Q: Which surface does the starting nanobody cover on its target, a Roadblock/LAMTOR2 domain-containing protein from Neptuniibacter?

Target: MSIWSELQDKGWVLYGCLLDQGEVKQSSFPAEMQKHLAVAKQSLAYIFKNIVNNADGYDEAHMEVGLHYFSGYLLRSGVILVCFCQSDTNQEVLRRYIEDNKERILDLL

Starting nanobody: QVKLEESGGGSVQTGGSLRLTCAASGRTSSINAMGWFRQAPGKEREFVSGIGRSGRPLGYADSVKGRFTISRDNAKNTVDLQMNSLKPEDTAIYYCAAIAPSDGSRPRAIDVYWGQGTQVTVSS

Backbone model:
Amino acid sequence: MSIWSELQDKGWVLYGCLLDQGEVKQSSFPAEMQKHLAVAKQSLAYIFKNIVNNADGYDEAHMEVGLHYFSGYLLRSGVILVCFCQSDTNQEVLRRYIEDNKERILDLL
Amino acid sequence: QVKLEESGGGSVQTGGSLRLTCAASGRTSSINAMGWFRQAPGKEREFVSGIGRSGRPLGYADSVKGRFTISRDNAKNTVDLQMNSLKPEDTAIYYCAAIAPSDGSRPRAIDVYWGQGTQVTVSS
Repeated sequence: MSIWSELQDKGWVLYGCLLDQGEVKQSSFPAEMQKHLAVAKQSLAYIFKNIVNNADGYDEAHMEVGLHYFSGYLLRSGVILVCFCQSDTNQEVLRRYIEDNKERILDLL
Repeated sequence: QVKLEESGGGSVQTGGSLRLTCAASGRTSSINAMGWFRQAPGKEREFVSGIGRSGRPLGYADSVKGRFTISRDNAKNTVDLQMNSLKPEDTAIYYCAAIAPSDGSRPRAIDVYWGQGTQVTVSS
């Protein structure tokens, strides 16, 4: 079962994508969501560029959009997992799943 | 929680100037950075400018460099965007954003807060 299917089955993530140096390498976002993904990409790229440079080790960012969140997880330099989540998603459980499956996720590059 | 309120939007002719203000309230002492994004009709929301806690600008989009100036008043918890030499291409809804650490359940996480937006219209 793919990472995207597992995340969706658990009810944590509706859609996700993997960014490498700002470029989408894999995505479960449907065509009608591409404008939303583009905005999240640009915003998350700004956040990680500036927070990584100015903060003590921040590697996670969350921004609310309507009734949902775009959550970004920095997996390694230049590699961000983007998750489009329901507003009630338990971020601690999601974060732990991502940490436990980090190598599986990076293998999608 | 952080709440943001934008003001100063309006209509102006090409070559004119406007000053946008964003006022932050709530848990403002935790804000690491603030900035401005904009969204024109039919286009994606794009970064305009950001400013850090020290009041040092963190950057400007290439399309506004030399024309827009971001500044911060920590005593008032406000961030201003002075927009000079305005062009019709600057027409958009301008959104204030604040970047702050999450509430403590994850010490390496940050949250992004948005304002409601303020309309800027530049006529030819």

A: It covers a target helix carrying S43, Y46, I47 and I51, a loop with Y58 and D59, and the strand from E60 to M63. The binder's CDR3 pairs with that strand through backbone hydrogen bonds, while its framework leans on the helix. All structures and outcomes here are computer predictions, with no measurement of binding behind them.

Numbering is sequential along each chain, without an antibody scheme. Substitutions are always in the binder, and the residues they contact are the target's.

Q: The first trial is A109P+I110Y, in CDR3. A109 rests on E60, while I110 touches I47, Y58 and A61 and makes backbone bonds to E60 and H62. What happens?

A: The modelled interface deteriorates badly, leaving no reliable pose. Proline may distort the paired strand, or tyrosine may be too bulky.

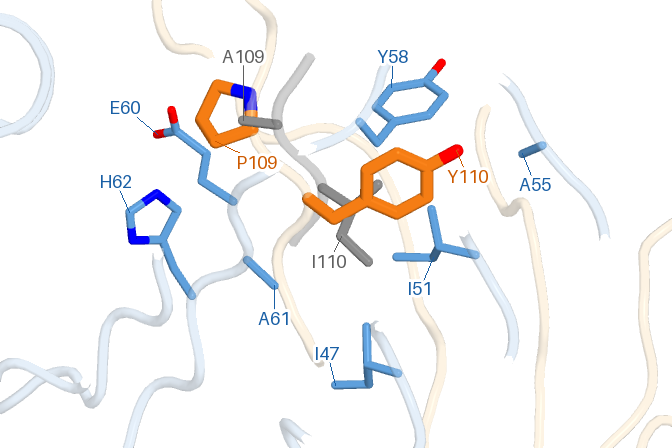
A109P+I110Y near target I47, Y58, E60 and H62, with old side chains gray, new ones orange and target residues blue. Dashes in these pictures mark polar contacts in a single prediction; only those that persist from model to model count as bonds in the text.

Q: What about P101K+R106Y, also in CDR3? P101 lies against Y58, and R106 sits near the similarly charged R95.

A: Predicted affinity rises, making this the best design so far. Y106 hydrogen-bonds to D59 and packs against D59, E60 and R95. K101 only grazes Y58, which gains a hydrogen bond from binder N32. Replacing charge repulsion with packing plausibly helps, though neither substitution is isolated.

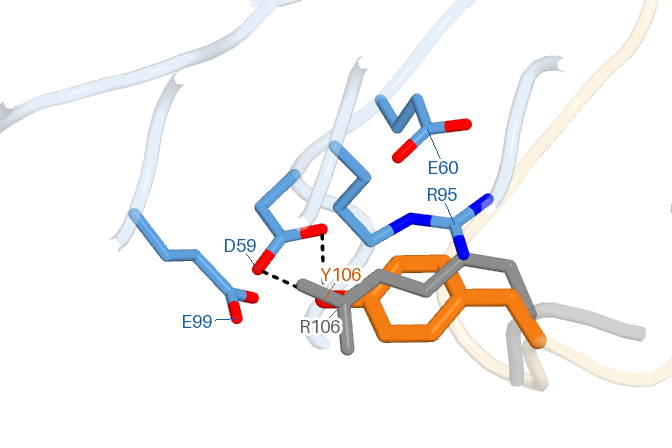
R106Y with target D59, E60 and R95.

Q: How does R108Q+D111I fare on that design? R108 touches G57 through D59, with a salt bridge to D59 and backbone bonds to D59 and E60. D111 brushes H62.

A: Predicted affinity falls steeply. I111 packs on H62, but Q108 touches only Y58, and binder N32 and Y106 lose their hydrogen bonds. The loop probably loosens as its backbone pairing at 108 goes.

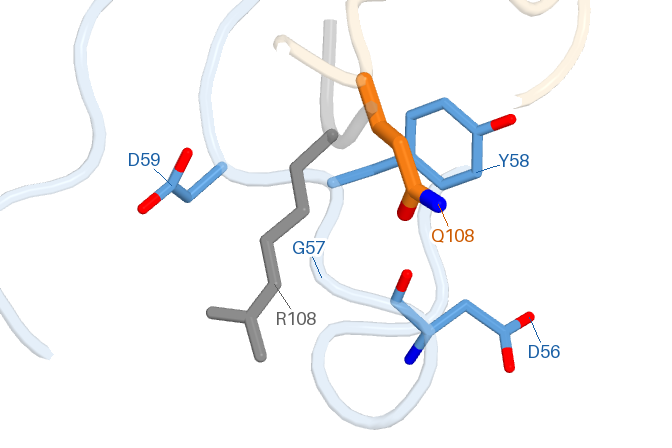
R108Q with target G57, Y58 and D59.

Q: In N32E+V112I, N32 of CDR1 starts out hydrogen-bonded to Y58. V112 contacts I47 and M63, with a backbone bond to H62. What follows?

A: The modelled interface improves, and both substitutions are kept. I112 retains those contacts and adds A61, E32 skims Y58, and binder K101 settles against Y58. The extra methylene at 112 may fill the hydrophobic space between helix and strand better.

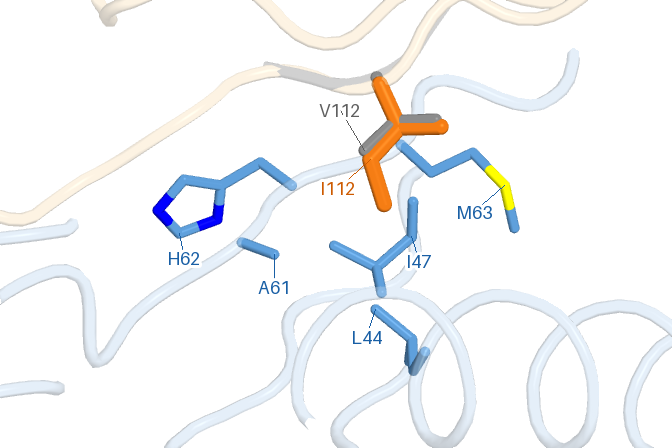
V112I with target I47, A61 and M63.

Q: And I110P+I112Y? I110 lies on Y58 and A61, I112 on I47, A61 and M63, and both pair with the target backbone.

A: Predicted affinity falls sharply, and no dependable pose emerges. Proline lacks the backbone NH used in strand pairing, and tyrosine may crowd the space at 112.

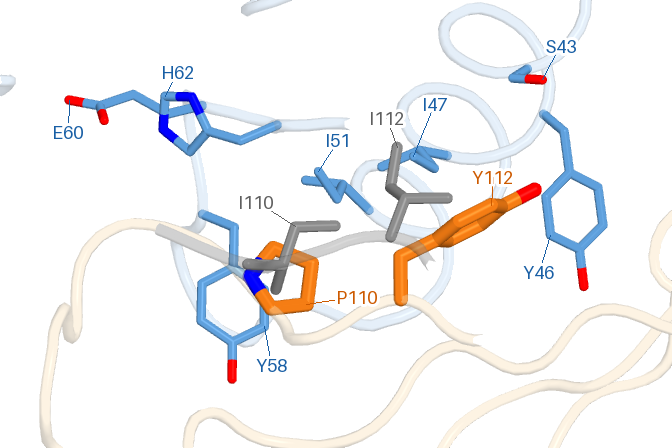
I110P+I112Y near target I47, Y58, E60 and H62.

Q: L58Y+A109H changes binder L58 in CDR2, which has no consistent contact, and A109, which touches E60. What is the result?

A: There is a large fall in predicted affinity. The new tyrosine reaches target Y46, and H109 touches E60 and H62. These added contacts do not explain the loss.

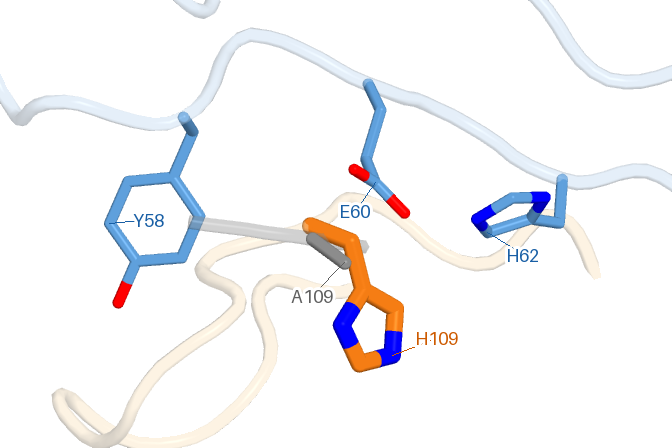
A109H with target Y58, E60 and H62.

Q: What does S102G+Y106F do? S102 has no regular partner, while Y106 hydrogen-bonds to D59 and touches E60 and R95.

A: The modelled interface deteriorates greatly. F106 lies against E92 and R95, leaving D59 and E60, and G102 makes no lasting contact. The missing hydroxyl may have held the ring in place, although glycine could also loosen the loop.

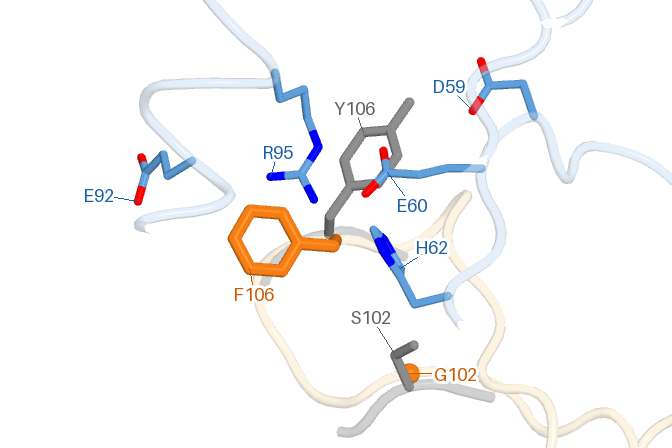
Y106F+S102G near target D59, E60, E92 and R95.

Q: Next is I99V+G104S in CDR3. I99 meets I47 and I51, and G104 has no stable contact. How does it compare?

A: Predicted affinity rises, and this becomes the best design so far. V99 keeps both partners, and S104 gains none. The contacts leave the gain unexplained, though serine might steady the loop.

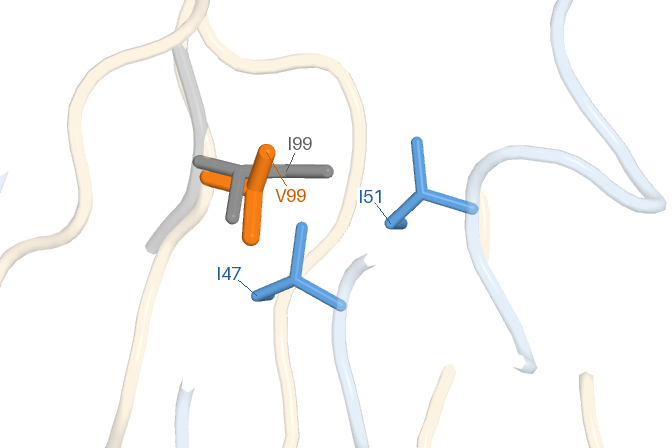
I99V with target I47 and I51.

Q: What comes of A109F+I112G? A109 sits on E60, and I112 on I47 and M63.

A: The modelled interface deteriorates severely, and the pose shifts. F109 touches E60 and H62, G112 keeps only its backbone bond, and binder Y106 lets go of D59. Emptying the hydrophobic space at 112 is a likely cause, with bulk at 109 another.

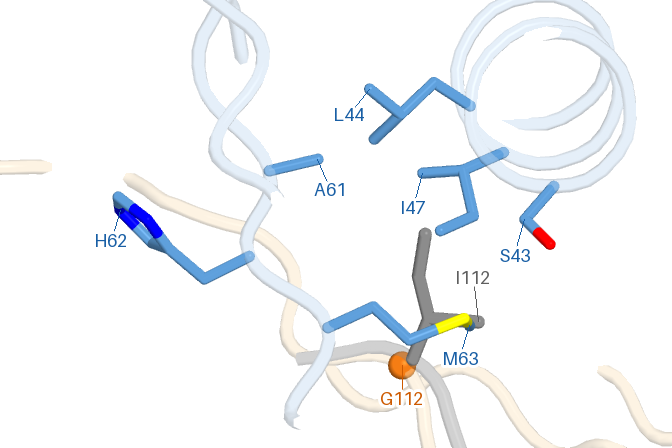
I112G with target I47, A61 and M63.

Q: And L58M+V99E? Binder L58 now touches N54, while V99 rests on I47 and I51.

A: Predicted affinity falls. M58 scarcely reaches N54, and the glutamate keeps I47 but loses I51. A carboxylate probably suits this nonpolar patch poorly.

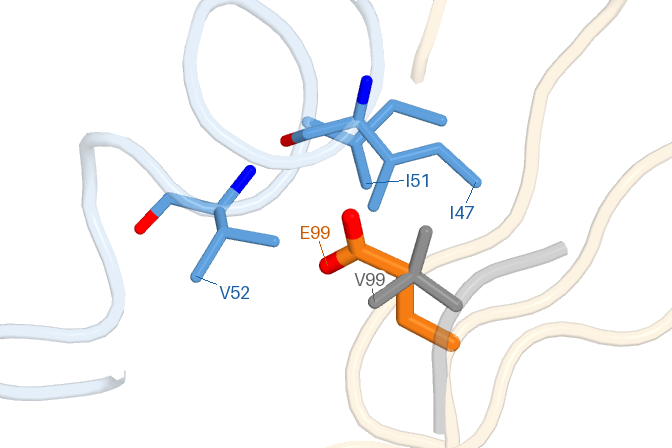
V99E with target I47 and I51.

Q: R108N+D111H replaces the arginine that bridges to D59 and the aspartate that grazes H62. What changes?

A: The modelled interface deteriorates. N108 keeps the backbone pairing and hydrogen-bonds to the G57 backbone, but loses the packing and salt bridge with D59. H111 lies against H62. Either reduced contact with D59 or the loss of D111 could be responsible.

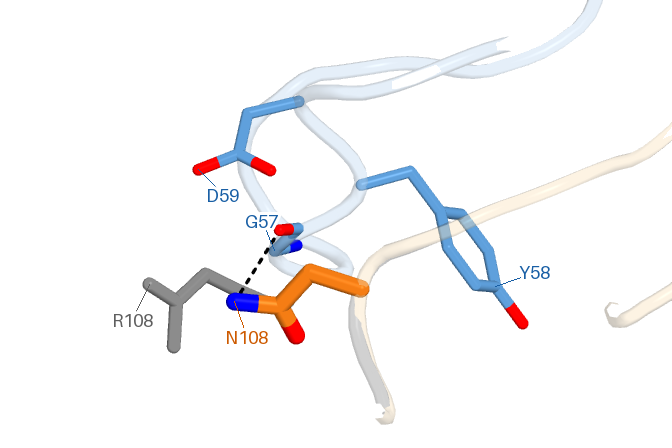
R108N with target G57, Y58 and D59.

Q: How about Y106R+D111F, where Y106 engages D59, E60 and R95, and D111 lightly touches H62?

A: Predicted affinity falls a long way. R106 forms a salt bridge with E60 and a hydrogen bond to H62, while F111 contacts H62 and Y69. Binder R108 now bridges to target E99 but approaches the positive R95. The loop seems to rearrange, and its new contacts apparently fail to compensate.

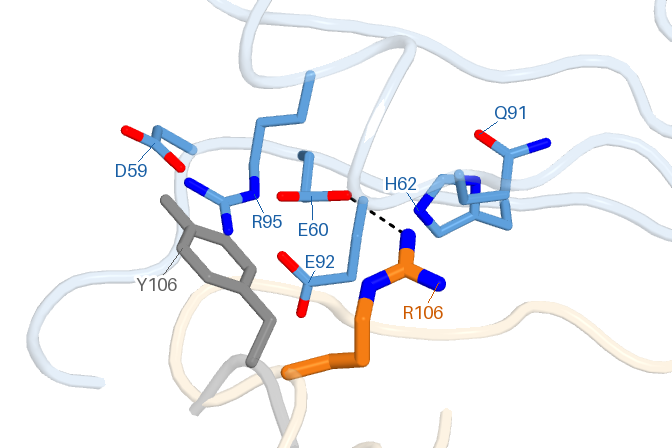
Y106R with target D59, E60, H62 and R95.

Q: Y106R+I112V restores two starting residues, replacing the tyrosine on D59, E60 and R95 and the isoleucine on I47 and M63. What happens?

A: Predicted affinity falls. V112 keeps the same partners, whereas R106 merely brushes H62, so the lost tyrosine contacts look like the stronger explanation.

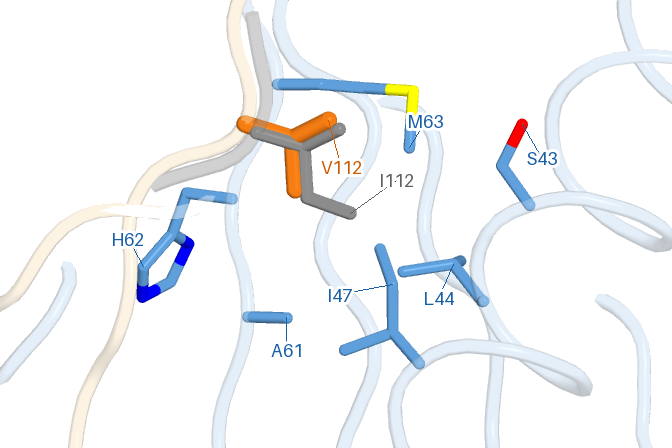
I112V with target I47, A61 and M63.

Q: With K101W+R108Q, the old lysine lies on Y58 and the old arginine on G57 and D59. How does that fare?

A: The modelled interface deteriorates. W101 finds no steady partner, and Q108 keeps G57 and the backbone bonds but gives up the other D59 contacts. Both losses may contribute.

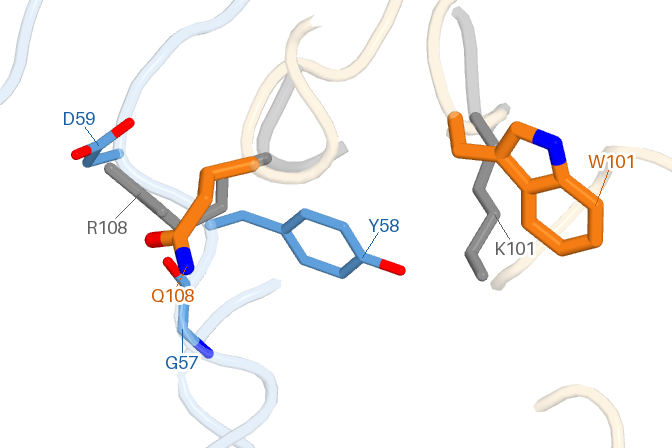
K101W+R108Q with target G57, Y58 and D59.

Q: What about E32N+I110F? E32 now packs against Y58, as does I110, which also touches A61.

A: Predicted affinity falls. N32 loses touch with Y58, while F110 retains the isoleucine's partners and backbone bonds. The lost CDR1 contact could matter, or the ring may fit less comfortably.

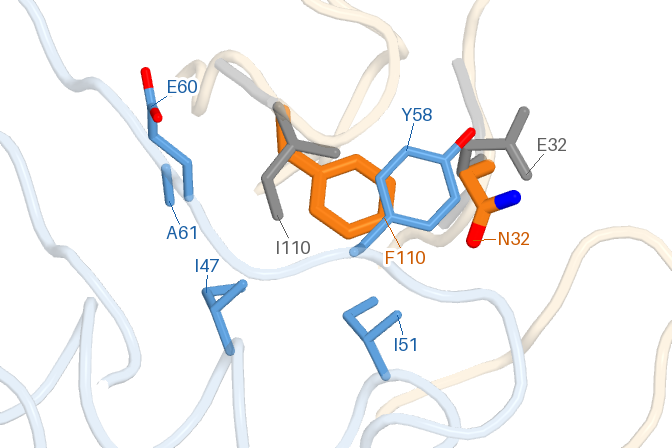
E32N+I110F near target I47, Y58 and A61.

Q: E32D+I110D alters the same two residues on Y58. What is the outcome?

A: The modelled interface deteriorates drastically, with no trustworthy pose. Aspartate at 110 would bring charge into a hydrophobic site, a plausible cause, though the shorter side chain at 32 may contribute.

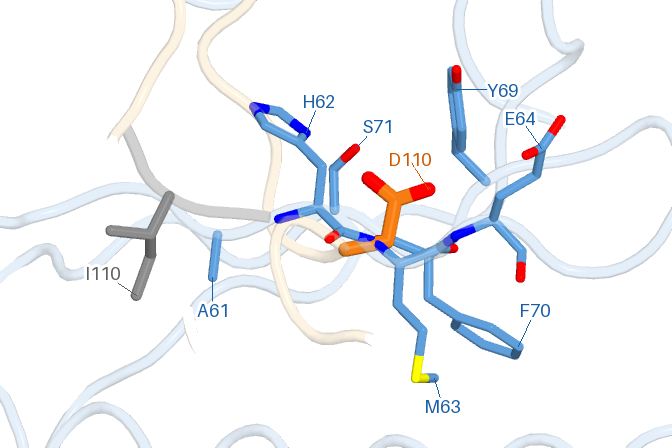
I110D, with the variant overlaid on the earlier design's pose, near target A61, H62 and M63.

Q: And Y106E+I112E, replacing the tyrosine against D59, E60 and R95 and the isoleucine against I47 and M63?

A: Predicted affinity falls. E106 gains a salt bridge to R95 but leaves D59 and E60. E112 keeps its contacts, yet places a charge among nonpolar side chains. Those costs presumably outweigh the new bridge.

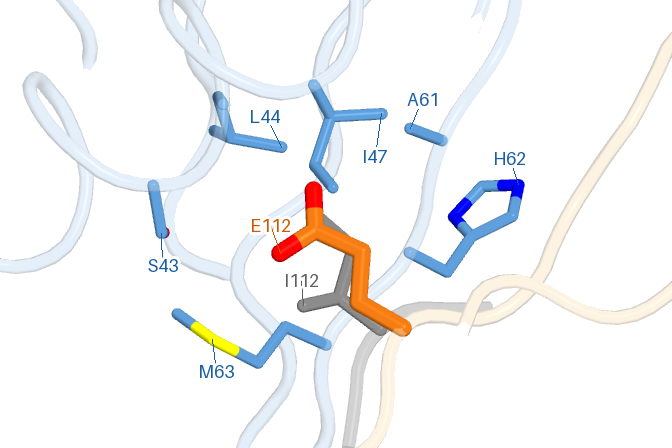
I112E with target I47, A61 and M63.

Q: What does R108K+I110V do? R108 packs on G57 and forms a salt bridge with D59, and I110 touches Y58 and A61.

A: Predicted affinity is essentially unchanged, so the best design so far stays. Both new residues preserve the packing and backbone bonds, although K108 lacks the salt bridge. That suggests the bridge itself is dispensable.

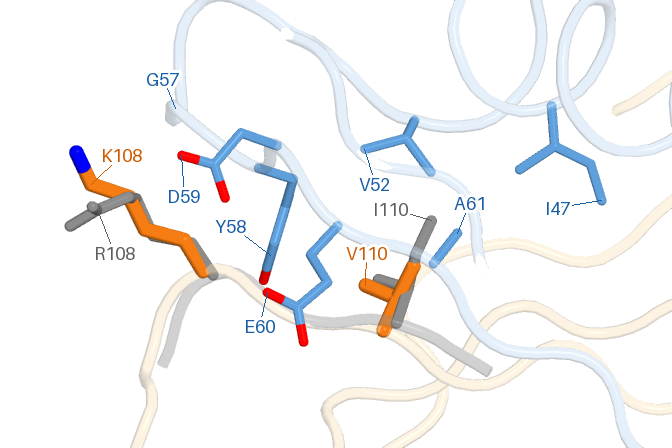
R108K+I110V with target G57, Y58, D59 and A61.

Q: Which design is best overall?

A: The one carrying N32E+I99V+P101K+G104S+R106Y+V112I. Its predicted affinity is far above that of the start, and its interface is modelled with confidence.

Final nanobody: QVKLEESGGGSVQTGGSLRLTCAASGRTSSIEAMGWFRQAPGKEREFVSGIGRSGRPLGYADSVKGRFTISRDNAKNTVDLQMNSLKPEDTAIYYCAAVAKSDSSYPRAIDIYWGQGTQVTVSS

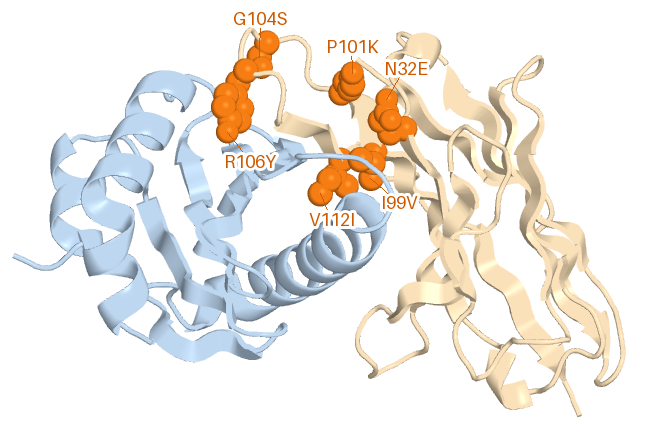
The final complex, with the target pale blue, the binder pale orange and side chains that differ from the start as orange spheres.

Q: What does this target want from a binder?

A: The predictions favor a CDR3 whose backbone at 108, 110 and 112 pairs with target D59, E60 and H62. They favor aliphatic side chains beside that pairing: valine at 99 against I47 and I51, isoleucine or valine at 110 against Y58 and A61, and isoleucine at 112 against I47 and M63.

At the polar edge, they favor tyrosine at 106, bonding to D59 and packing on R95, and a long arginine or lysine at 108 along D59. Binder E32 and K101 rest on target Y58, while framework F37 and W114 cover the helix.

They disfavor proline in the pairing strand, acidic residues at 99, 110 or 112, rings at 109, 110 or 112, and glycine at 112. Every replacement of A109 or D111 also comes with lower predicted affinity. Since all substitutions come in pairs, these preferences for individual positions remain inferences.